# Two helices against a greasy, charged groove

Much of this target site is oily: V60, L63, L67, V71, I83, I90 and L94 all invite hydrophobic side chains. But charged and polar residues are threaded among them, including E64, R68, H77, E80 and S87. A binder has to cover the oily surface without leaving those polar groups badly matched. How should it divide the work?

The target is a metal-sensitive transcriptional regulator from Actinomycetes, and the sequence here may be one domain of it. The binder is a small helical protein whose first two helices do the touching. The structures, and every gain or loss in binding described here, come from computation, not from the bench.

Target sequence: MTAPSVAGPAPGQRHEIVTRLHRAEGQVRGIAAMVEQDRSCIDVLTQLSAASSALRSVAVLLLEEHLRACVTDSPEHVPEATIEAVSEAISRLLHS

Starting binder sequence: SRIEDAIRLLKQAAELVENQIKKGKKQFDSYERLIELIVILAFKLVGNPEDEEREEEILKALEEKDLEKAAKLIKEYIEELEKRQ

Modelled complex:
């Protein structure tokens, strides 16, 4: 069952975001295999850091697309709740 | 209020810029467009045409990757907005 259509990235940008998420999924699977093979702690932590960075890059792209939509609308038409959600998302990015 | 929202967004933009300064600017290219959009949105919320040159100065500093100048200009504008309140 496909998720309902929601406000979010355009279809082409959605494809790029999903593609990047699948790439990160593969990275995580590789890390799990490294742990199963008793690879060194430092090697595993290095790969965890890389996977985290890949996910953060996706979060930045999602937020850029959302902000681009907000910028193209008239300021008096942007709901206060939308501005609050954007600010919360930025805060989460800053403290991740 | 829209001004309070703009101030909050600009503080967040300044923090993102300062984080990139602390990281030696190595990841700034990944964040540049996001920071620019936050600044643009904040100025639209203020909606004061007299502030257009301030917006242009901040965006130019970001484009030139002069993050110290960008952070300074953002913080100066925040202080000005807080005085208008």
């Amino acid at each position: 069952m496909t998720a309902p259509s929601v406000a979010g990235p355009a279809p082409g940008q959605r494809h790029e975001i999903v593609t990047r998420l699948h790439r990160a999924e593969g990275q995580v699977r590789g890390i799990a295999a490294m742990v199963e093979q008793d690879r060194s702690c430092i090697d595993v932590l290095t790969q965890l850091s890389a996977a985290s960075s890949a996910l953060r890059s996706v979060a930045v792209l999602l937020l850029e697309e959302h902000l681009r939509a907000c910028v193209t609308d008239s300021p008096e038409h942007v709901p206060e709740a939308t501005i609050e959600a954007v600010s919360e998302a930025i805060s989460r990015l800053l403290h991740s | 209020s829209r001004i309070e929202d703009a101030i909050r967004l600009l503080k967040q933009a300044a923090e993102l810029v300062e984080n990139q300064i602390k990281k030696g600017k190595k990841q700034f290219d990944s964040y540049e467009r996001l920071i620019e959009l936050i600044v643009i949105l904040a100025f639209k919320l203020v909606g004061n045409p007299e502030d257009e040159e301030r917006e242009e100065e901040i965006l130019k500093a970001l484009e030139e990757k002069d993050l110290e100048k960008a952070a300074k200009l953002i913080k100066e504008y925040i202080e000005e907005l807080e005085k208008r309140q």

In the starting model, helix 1 of the binder runs past target residues E80, S87 and L94. Helix 2 covers a long strip from V60 through E64 and L67 to V71 and I83. This design is the first parent. Each candidate changes the current parent, and replaces it only if its predicted binding is better.

## Across both binder helices

What happens with D5Q/L16N/L37M, which changes two positions on helix 1 and one on helix 2? The modelled interaction gets much weaker, so the parent stays. Q5 still touches the target's E80 and I83, now without D5's negative charge beside E80. N16 still meets L94, while M37 gives up E64 and reaches R68 and V71 alongside L67. Q12, itself unchanged, loses L94. A polar asparagine is probably a poorer partner for L94 than leucine, but the three swaps cannot be separated.

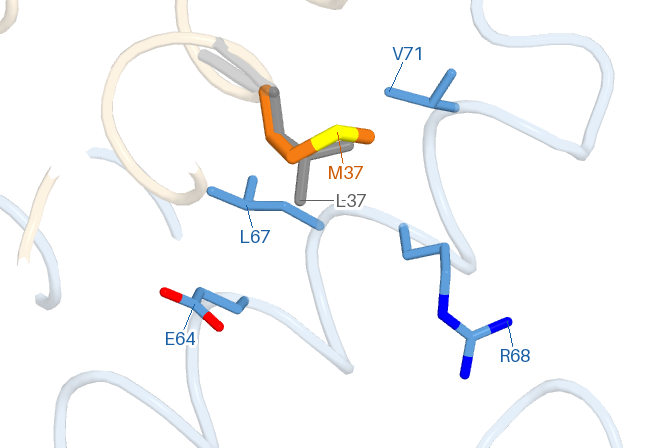
The L37M swap near target residues E64, L67, R68 and V71, with the old side chain in gray, the new one in orange and the target's residues in blue. Only one of the repeated predictions is pictured each time, with dashes for its possible hydrogen bonds; the text counts only contacts that most of the models share.

Can the polar positions be rearranged with D5Q/Q12N/K44Q? Predicted affinity is about level, and the parent is kept. The binder settles in a different pose. In the parent, Q12 hydrogen-bonds to both the side chain and backbone of the target's S87; N12 has only a slight contact with L67. Q5 now hydrogen-bonds to S57, side chain and backbone, and touches V60, while Q44 trades V71 and P75 for a hydrogen bond to R56. The new polar contacts may offset the lost ones.

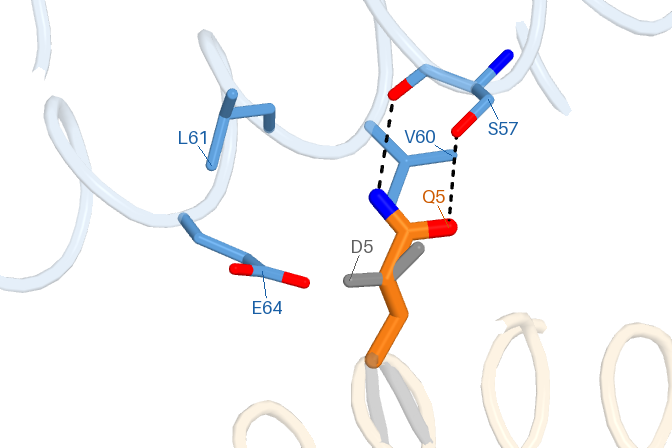
The D5Q swap near target residues S57, V60, L61 and E64, with the old binder laid onto the new pose.

## Around I83 and V71

Does it matter if L45, on helix 2, is trimmed by one carbon to give L45V? The swap is expected to enhance affinity, and this candidate becomes the parent. The residue lies against the target's I83 both before and after, so the listed contacts don't explain the gain. Valine keeps the surface hydrophobic while taking less room, and a better fit is one possible reason.

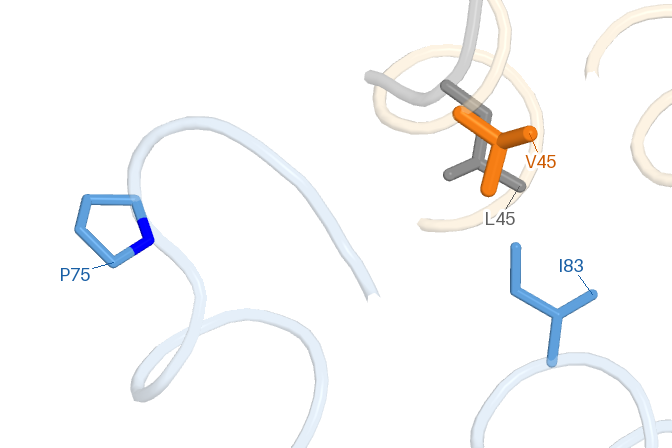
The L45V swap beside target residues P75 and I83.

What does a larger, aromatic side chain do at position 41 of helix 2, as in L41F? It is computed to be roughly neutral, and the parent does not change. L41 rests against the target's V71 and V78. F41 keeps both and extends to L67, C70, I83 and V86, while nearby K44 loses its hydrogen bond to the backbone of P75. Broader hydrophobic contact might be balanced by that loss, though this is only an inference.

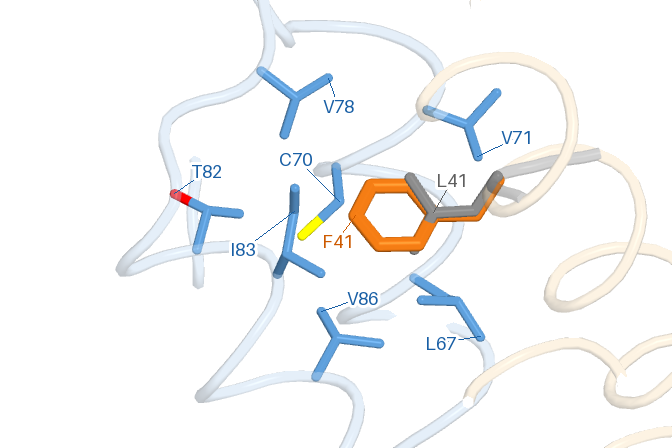
The L41F swap among target residues L67, C70, V71, V78, T82, I83 and V86.

And if the same phenylalanine arrives with two partners on helix 2, as S30V/L37Y/L41F? This combination is predicted to stabilize the complex, and it becomes the new parent. S30 had only slight contact with V60 and E64; V30 sits against S57 and V60. Y37 covers the same E64, L67 and R68 that L37 did, and F41 again spreads across its oily neighbors. Q12 loses its packing against S87, and K44 its bond to P75's backbone. Since L41F alone made little difference, the gain seems to need at least one of the other swaps, perhaps because V30 adds hydrophobic surface beside V60.

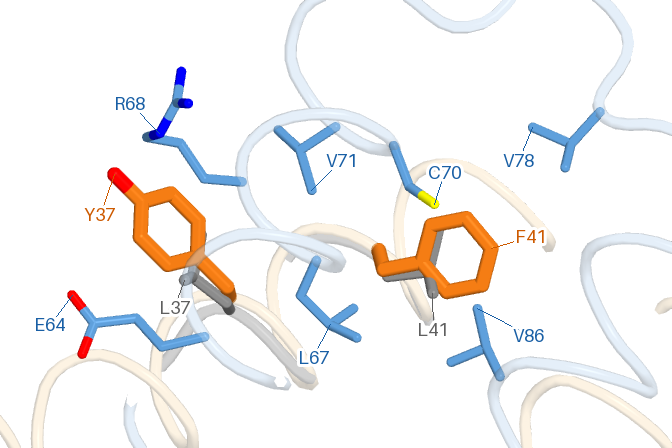
The L37Y and L41F swaps near target residues E64, L67, R68, C70, V71, V78 and V86.

## Helix 4 and the V71 edge

Would K72R, a swap of one positive residue for another on helix 4, register at the interface? The computed affinity hardly moves, and the parent remains. Neither K72 nor R72 has a steady contact with the target, and the charge is unchanged, which fits the flat result.

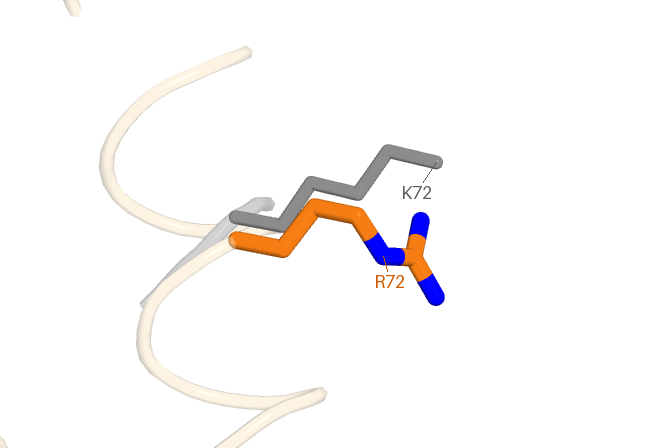
The K72R swap, with no target residue close enough to be drawn.

How does the edge near V71 respond to a charge, with I40K on helix 2? The candidate is modelled as binding about as well as the parent, which is retained. K40 still lies against the target's V71, as I40 did, and neighboring K44 gains a hydrogen bond to the backbone of S74. Lysine's long carbon chain can plausibly stand in for isoleucine here.

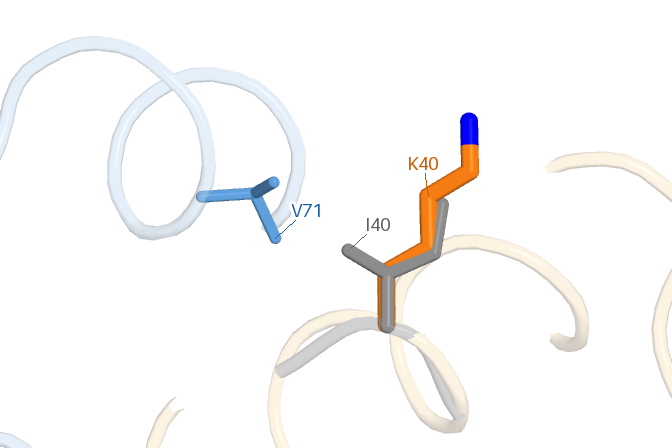
The I40K swap beside target residue V71.

## From V60 to L94

Can histidine replace the tyrosine at position 31 of helix 2, as Y31H? The swap is predicted to destabilize the complex, so it is not carried forward. Both residues touch the target's V60. Elsewhere R8 gains a hydrogen bond to S87, while V30 loses its contact with S57. Histidine is smaller and more polar than tyrosine, and probably suits the oily surface of V60 less well.

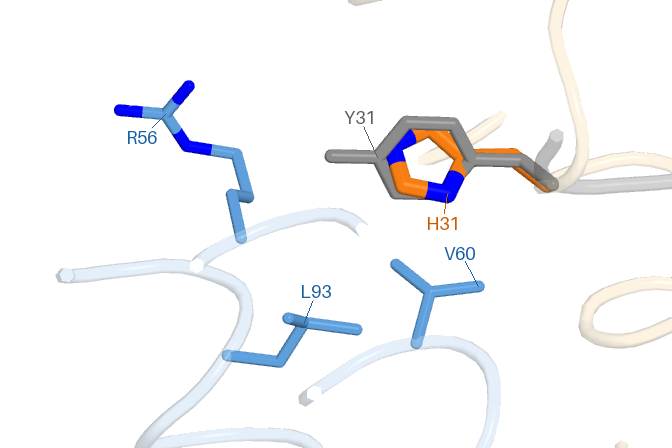
The Y31H swap near target residues R56, V60 and L93.

What if L16N/N19S/Q27L alters the far end of helix 1 and the start of helix 2? Affinity is expected to fall, and the parent stands. N16 still meets L94, but S19 and L27 lose the slight contacts that N19 had with L94 and Q27 with S53. Q12 loses L94 and its hydrogen bond to S87's side chain, and E15 also loses L94. Y31 gains L94 and K44 gains V71. Polar N16 may be a weaker match for L94, though its share of the loss is unknown.

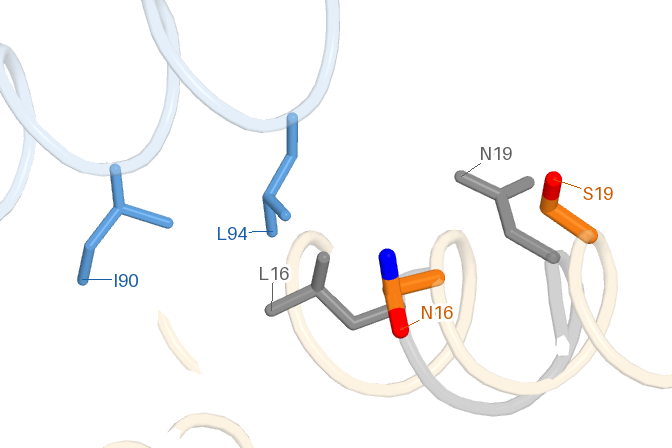
The L16N and N19S swaps near target residues I90 and L94.

How much does the valine at position 30 matter when V30S puts the original serine back into the current parent? The modelled interaction gets weaker, and the parent keeps its valine. V30 lies against the target's S57 and V60; S30 has only slight contact with E80 and I83 instead. The likely reason is that serine is too small and polar to replace valine's hydrophobic contact with V60.

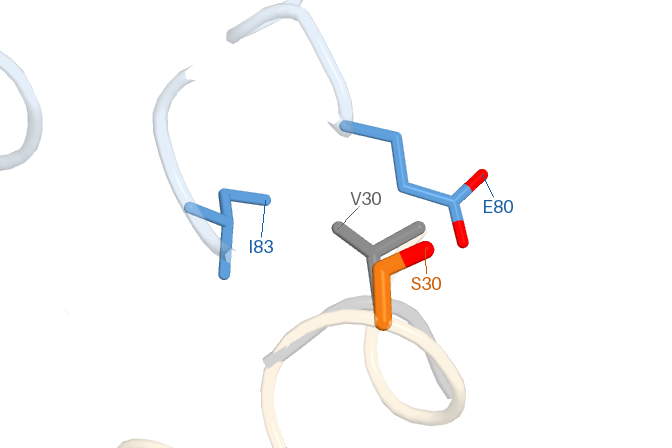
The V30S swap near target residues E80 and I83, with the old binder laid onto the new pose.

## The E64, L67 and V71 patch

Could a small polar residue serve in the middle of helix 2, as in Y37N? This is computed to be strongly unfavorable, and the parent is unchanged. Y37 covers the target's E64, L67 and R68. In the candidate the binder adopts a different pose, where N37 hydrogen-bonds to the side chain and backbone of S87 and touches I90. Those bonds do not appear to repay the loss of tyrosine's large aromatic surface.

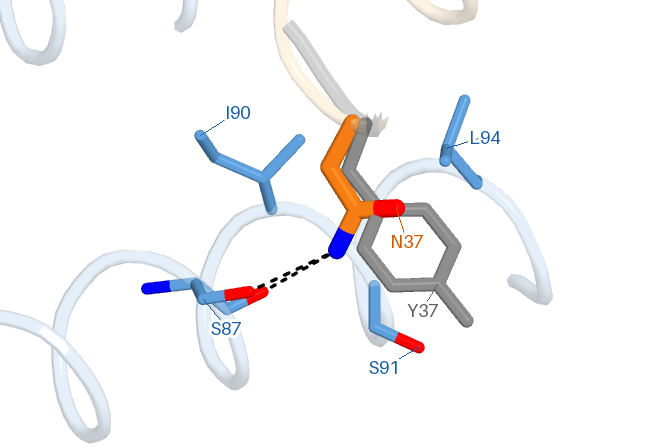
The Y37N swap near target residues S87, I90, S91 and L94, with the old binder laid onto the new pose.

What follows from E15I/N19Q/I40A, with two swaps on helix 1 and one on helix 2? Predicted affinity drops, and the parent holds its place. The pose changes again: I15 leaves L94 for T72, Q19 hydrogen-bonds to T72's backbone and touches P75, and A40 moves from V71 to L94. Alanine offers less hydrophobic surface than isoleucine, which may contribute, but the swaps were not tested apart.

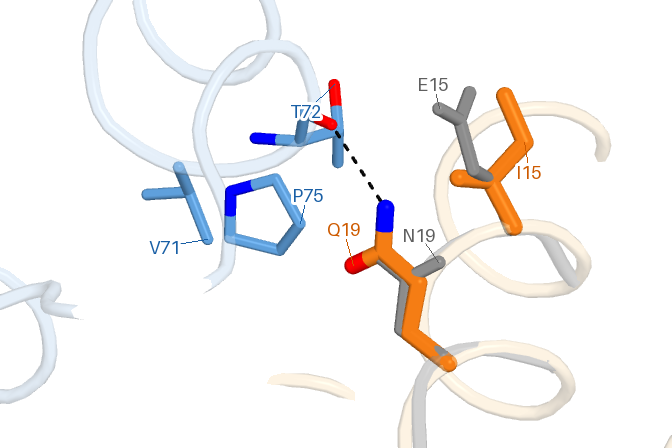
The E15I and N19Q swaps near target residues V71, T72 and P75, with the old binder laid onto the new pose.

Can plain hydrophobic residues take over with R2M/F41I/K44I? The complex is predicted to be much less stable, and the parent is kept. In the parent, R2 packs against H77 and hydrogen-bonds to its side chain and to V78's backbone; M2 has no steady contact. I41 retains only L67 and V71 from F41's wider reach. I44 exchanges V78 for V71, P75 and E76. The pose shifts, with L34 gaining L67 and L9 losing S87. Methionine's side chain cannot readily replace arginine's hydrogen bonds, a plausible part of the loss.

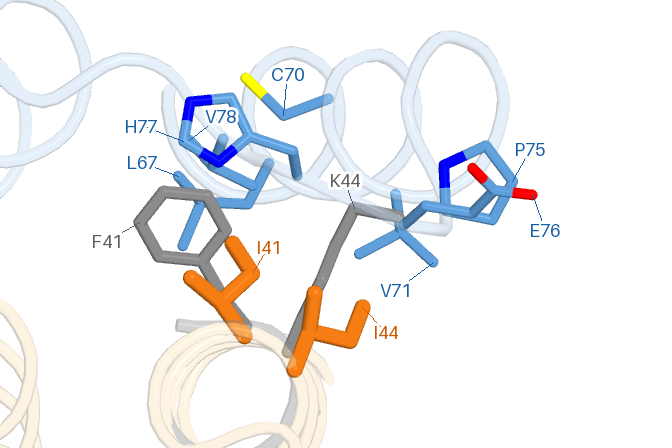
The F41I and K44I swaps near target residues L67, C70, V71, P75, E76, H77 and V78.

Do flexible or polar replacements work in L9T/Y37Q/F41M? The combination is expected to reduce affinity, leaving the parent in place. T9 has only slight contact with I83 and S87, Q37 loses E64 but keeps L67 and R68, and M41 keeps just V71 and V86. R2 loses its packing on H77 and its bond to V78's backbone, and I40 loses V71. Q12 gains packing on S87, K44 a bond to S74's backbone, and V45 contact with V78. Losing two aromatic rings probably hurts, but no single swap can be blamed.

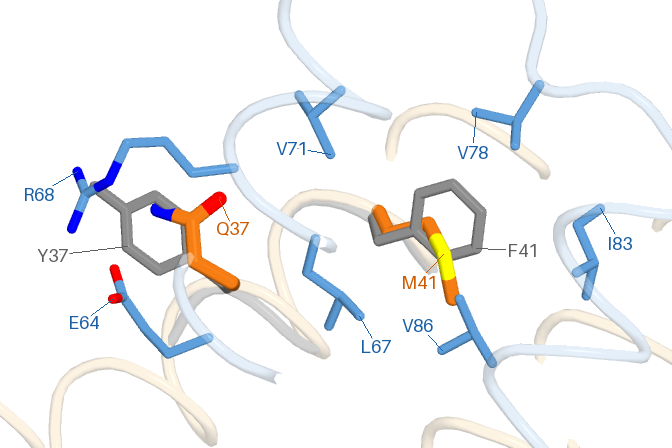
The Y37Q and F41M swaps near target residues E64, L67, R68, V71, V78, I83 and V86.

## Position 43 and the loop

Does the bulky aromatic at position 43 of helix 2 contribute, as tested by F43A? The predicted binding is essentially unchanged, and so is the parent. Neither F43 nor A43 has a steady contact with the target, so removing the ring costs no direct contact.

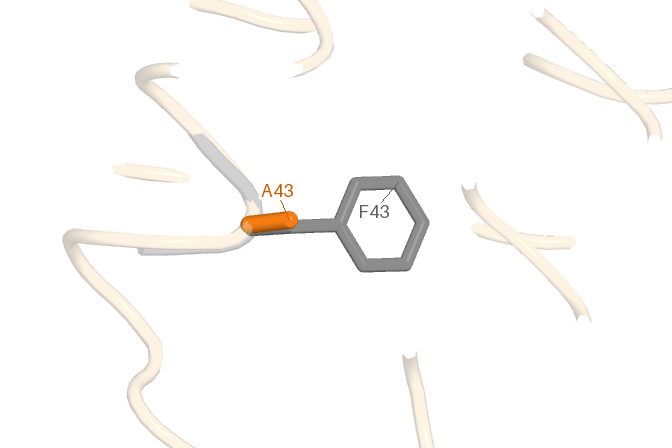
The F43A swap, with no target residue close enough to be drawn.

What about K25G, which removes a positive side chain from the loop between helices 1 and 2? Computed affinity stays about the same, and the parent carries on. Position 25 has no steady target contact with either residue, consistent with a minor role in binding.

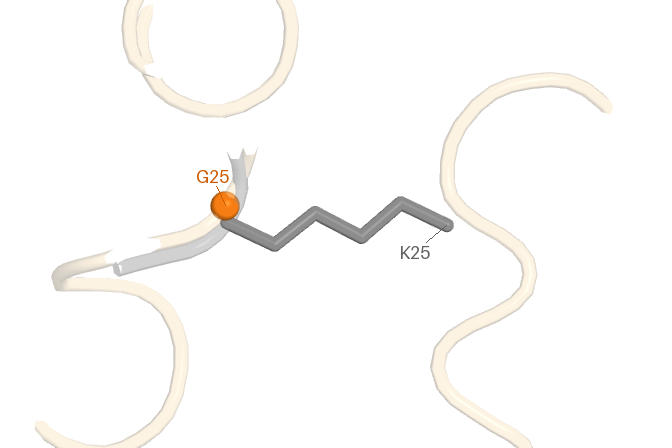
The K25G swap, with no target residue close enough to be drawn.

## From H77 to V60

How does the interface take R2H/L34M/V45Y, spread over both helices? The modelled interaction becomes far weaker, and the parent survives. H2 loses R2's contacts with H77 and V78, keeping a slight one with E76. M34 retains V60, L63 and E64 and adds L93, while Y45 still touches I83. F41 loses L67 and V86; K44 exchanges V78 for V71 and P75, and Q12 gains packing on S87. Tyrosine is much larger than valine and may crowd the I83 region, but the loss belongs to the set.

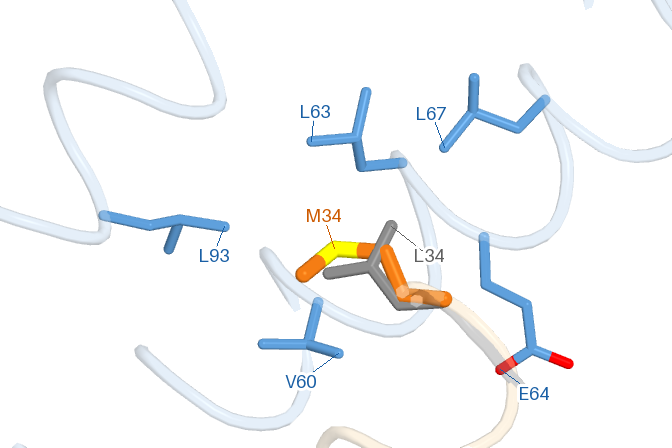
The L34M swap near target residues V60, L63, E64, L67 and L93.

Finally, can the V60 side accept smaller or more polar groups through E15D/Y31Q/L34A? They are computed to be highly unfavorable together, so the parent is retained. D15 still meets L94, but Q31 has only slight contact with R56 and V60, and A34 keeps E64 while losing V60 and L63. R8 gains a hydrogen bond to S87, K23 comes near like-charged R56, V30 trades S57 for L61, and F41 loses L67. Reduced hydrophobic cover over V60 and L63 is a likely contributor.

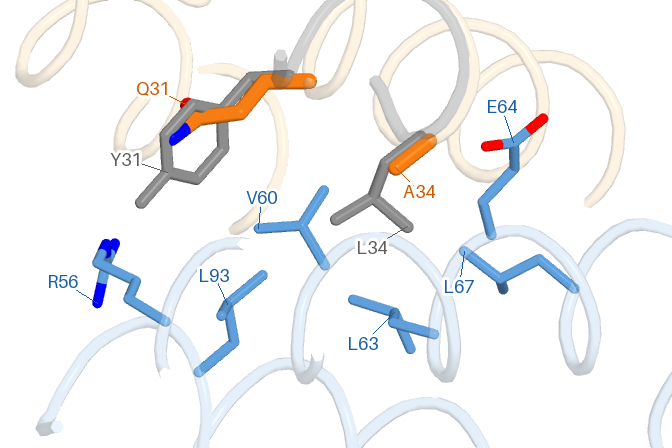
The Y31Q and L34A swaps near target residues R56, V60, L63, E64, L67 and L93.

## What this target wants from a binder

The best design overall is the last parent, which carries S30V/L37Y/L41F/L45V relative to the start and is predicted to bind better than it.

Final binder sequence: SRIEDAIRLLKQAAELVENQIKKGKKQFDVYERLIEYIVIFAFKVVGNPEDEEREEEILKALEEKDLEKAAKLIKEYIEELEKRQ

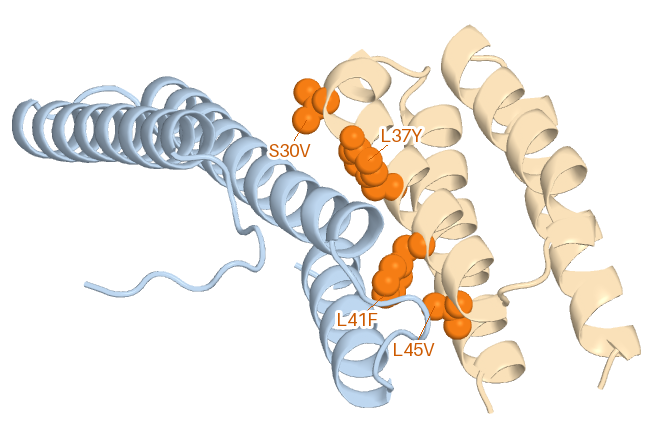
The whole final complex, with the target in pale blue, the binder in pale orange and the side chains that differ from the start shown as orange spheres.

The predictions favor a second helix that is hydrophobic and partly aromatic. The clearest evidence is at positions 30, 31 and 37, where single swaps were tested: valine beside S57 and V60, tyrosine against V60, and tyrosine over E64, L67 and R68. Serine, histidine and asparagine, respectively, are unfavorable there. At position 45, valine is preferred to leucine against I83; tyrosine appeared only in a losing set.

Other preferences are less certain. F41 spans the oily patch from L67 to V86, yet brings no clear gain alone. L34 over V60 and L63, L16 against L94, and R2 at H77 and V78 all look worth keeping, but their replacements were tested only in groups. Q12 bonds well to S87, although a different pose managed about equally well without it.

Position 40 accepts isoleucine or lysine beside V71, and positions 25, 43 and 72 tolerate the swaps tried. The main thing to avoid is putting small or polar side chains where helix 2 covers V60, E64 and L67: new hydrogen bonds elsewhere are not predicted to make up reliably for that lost surface.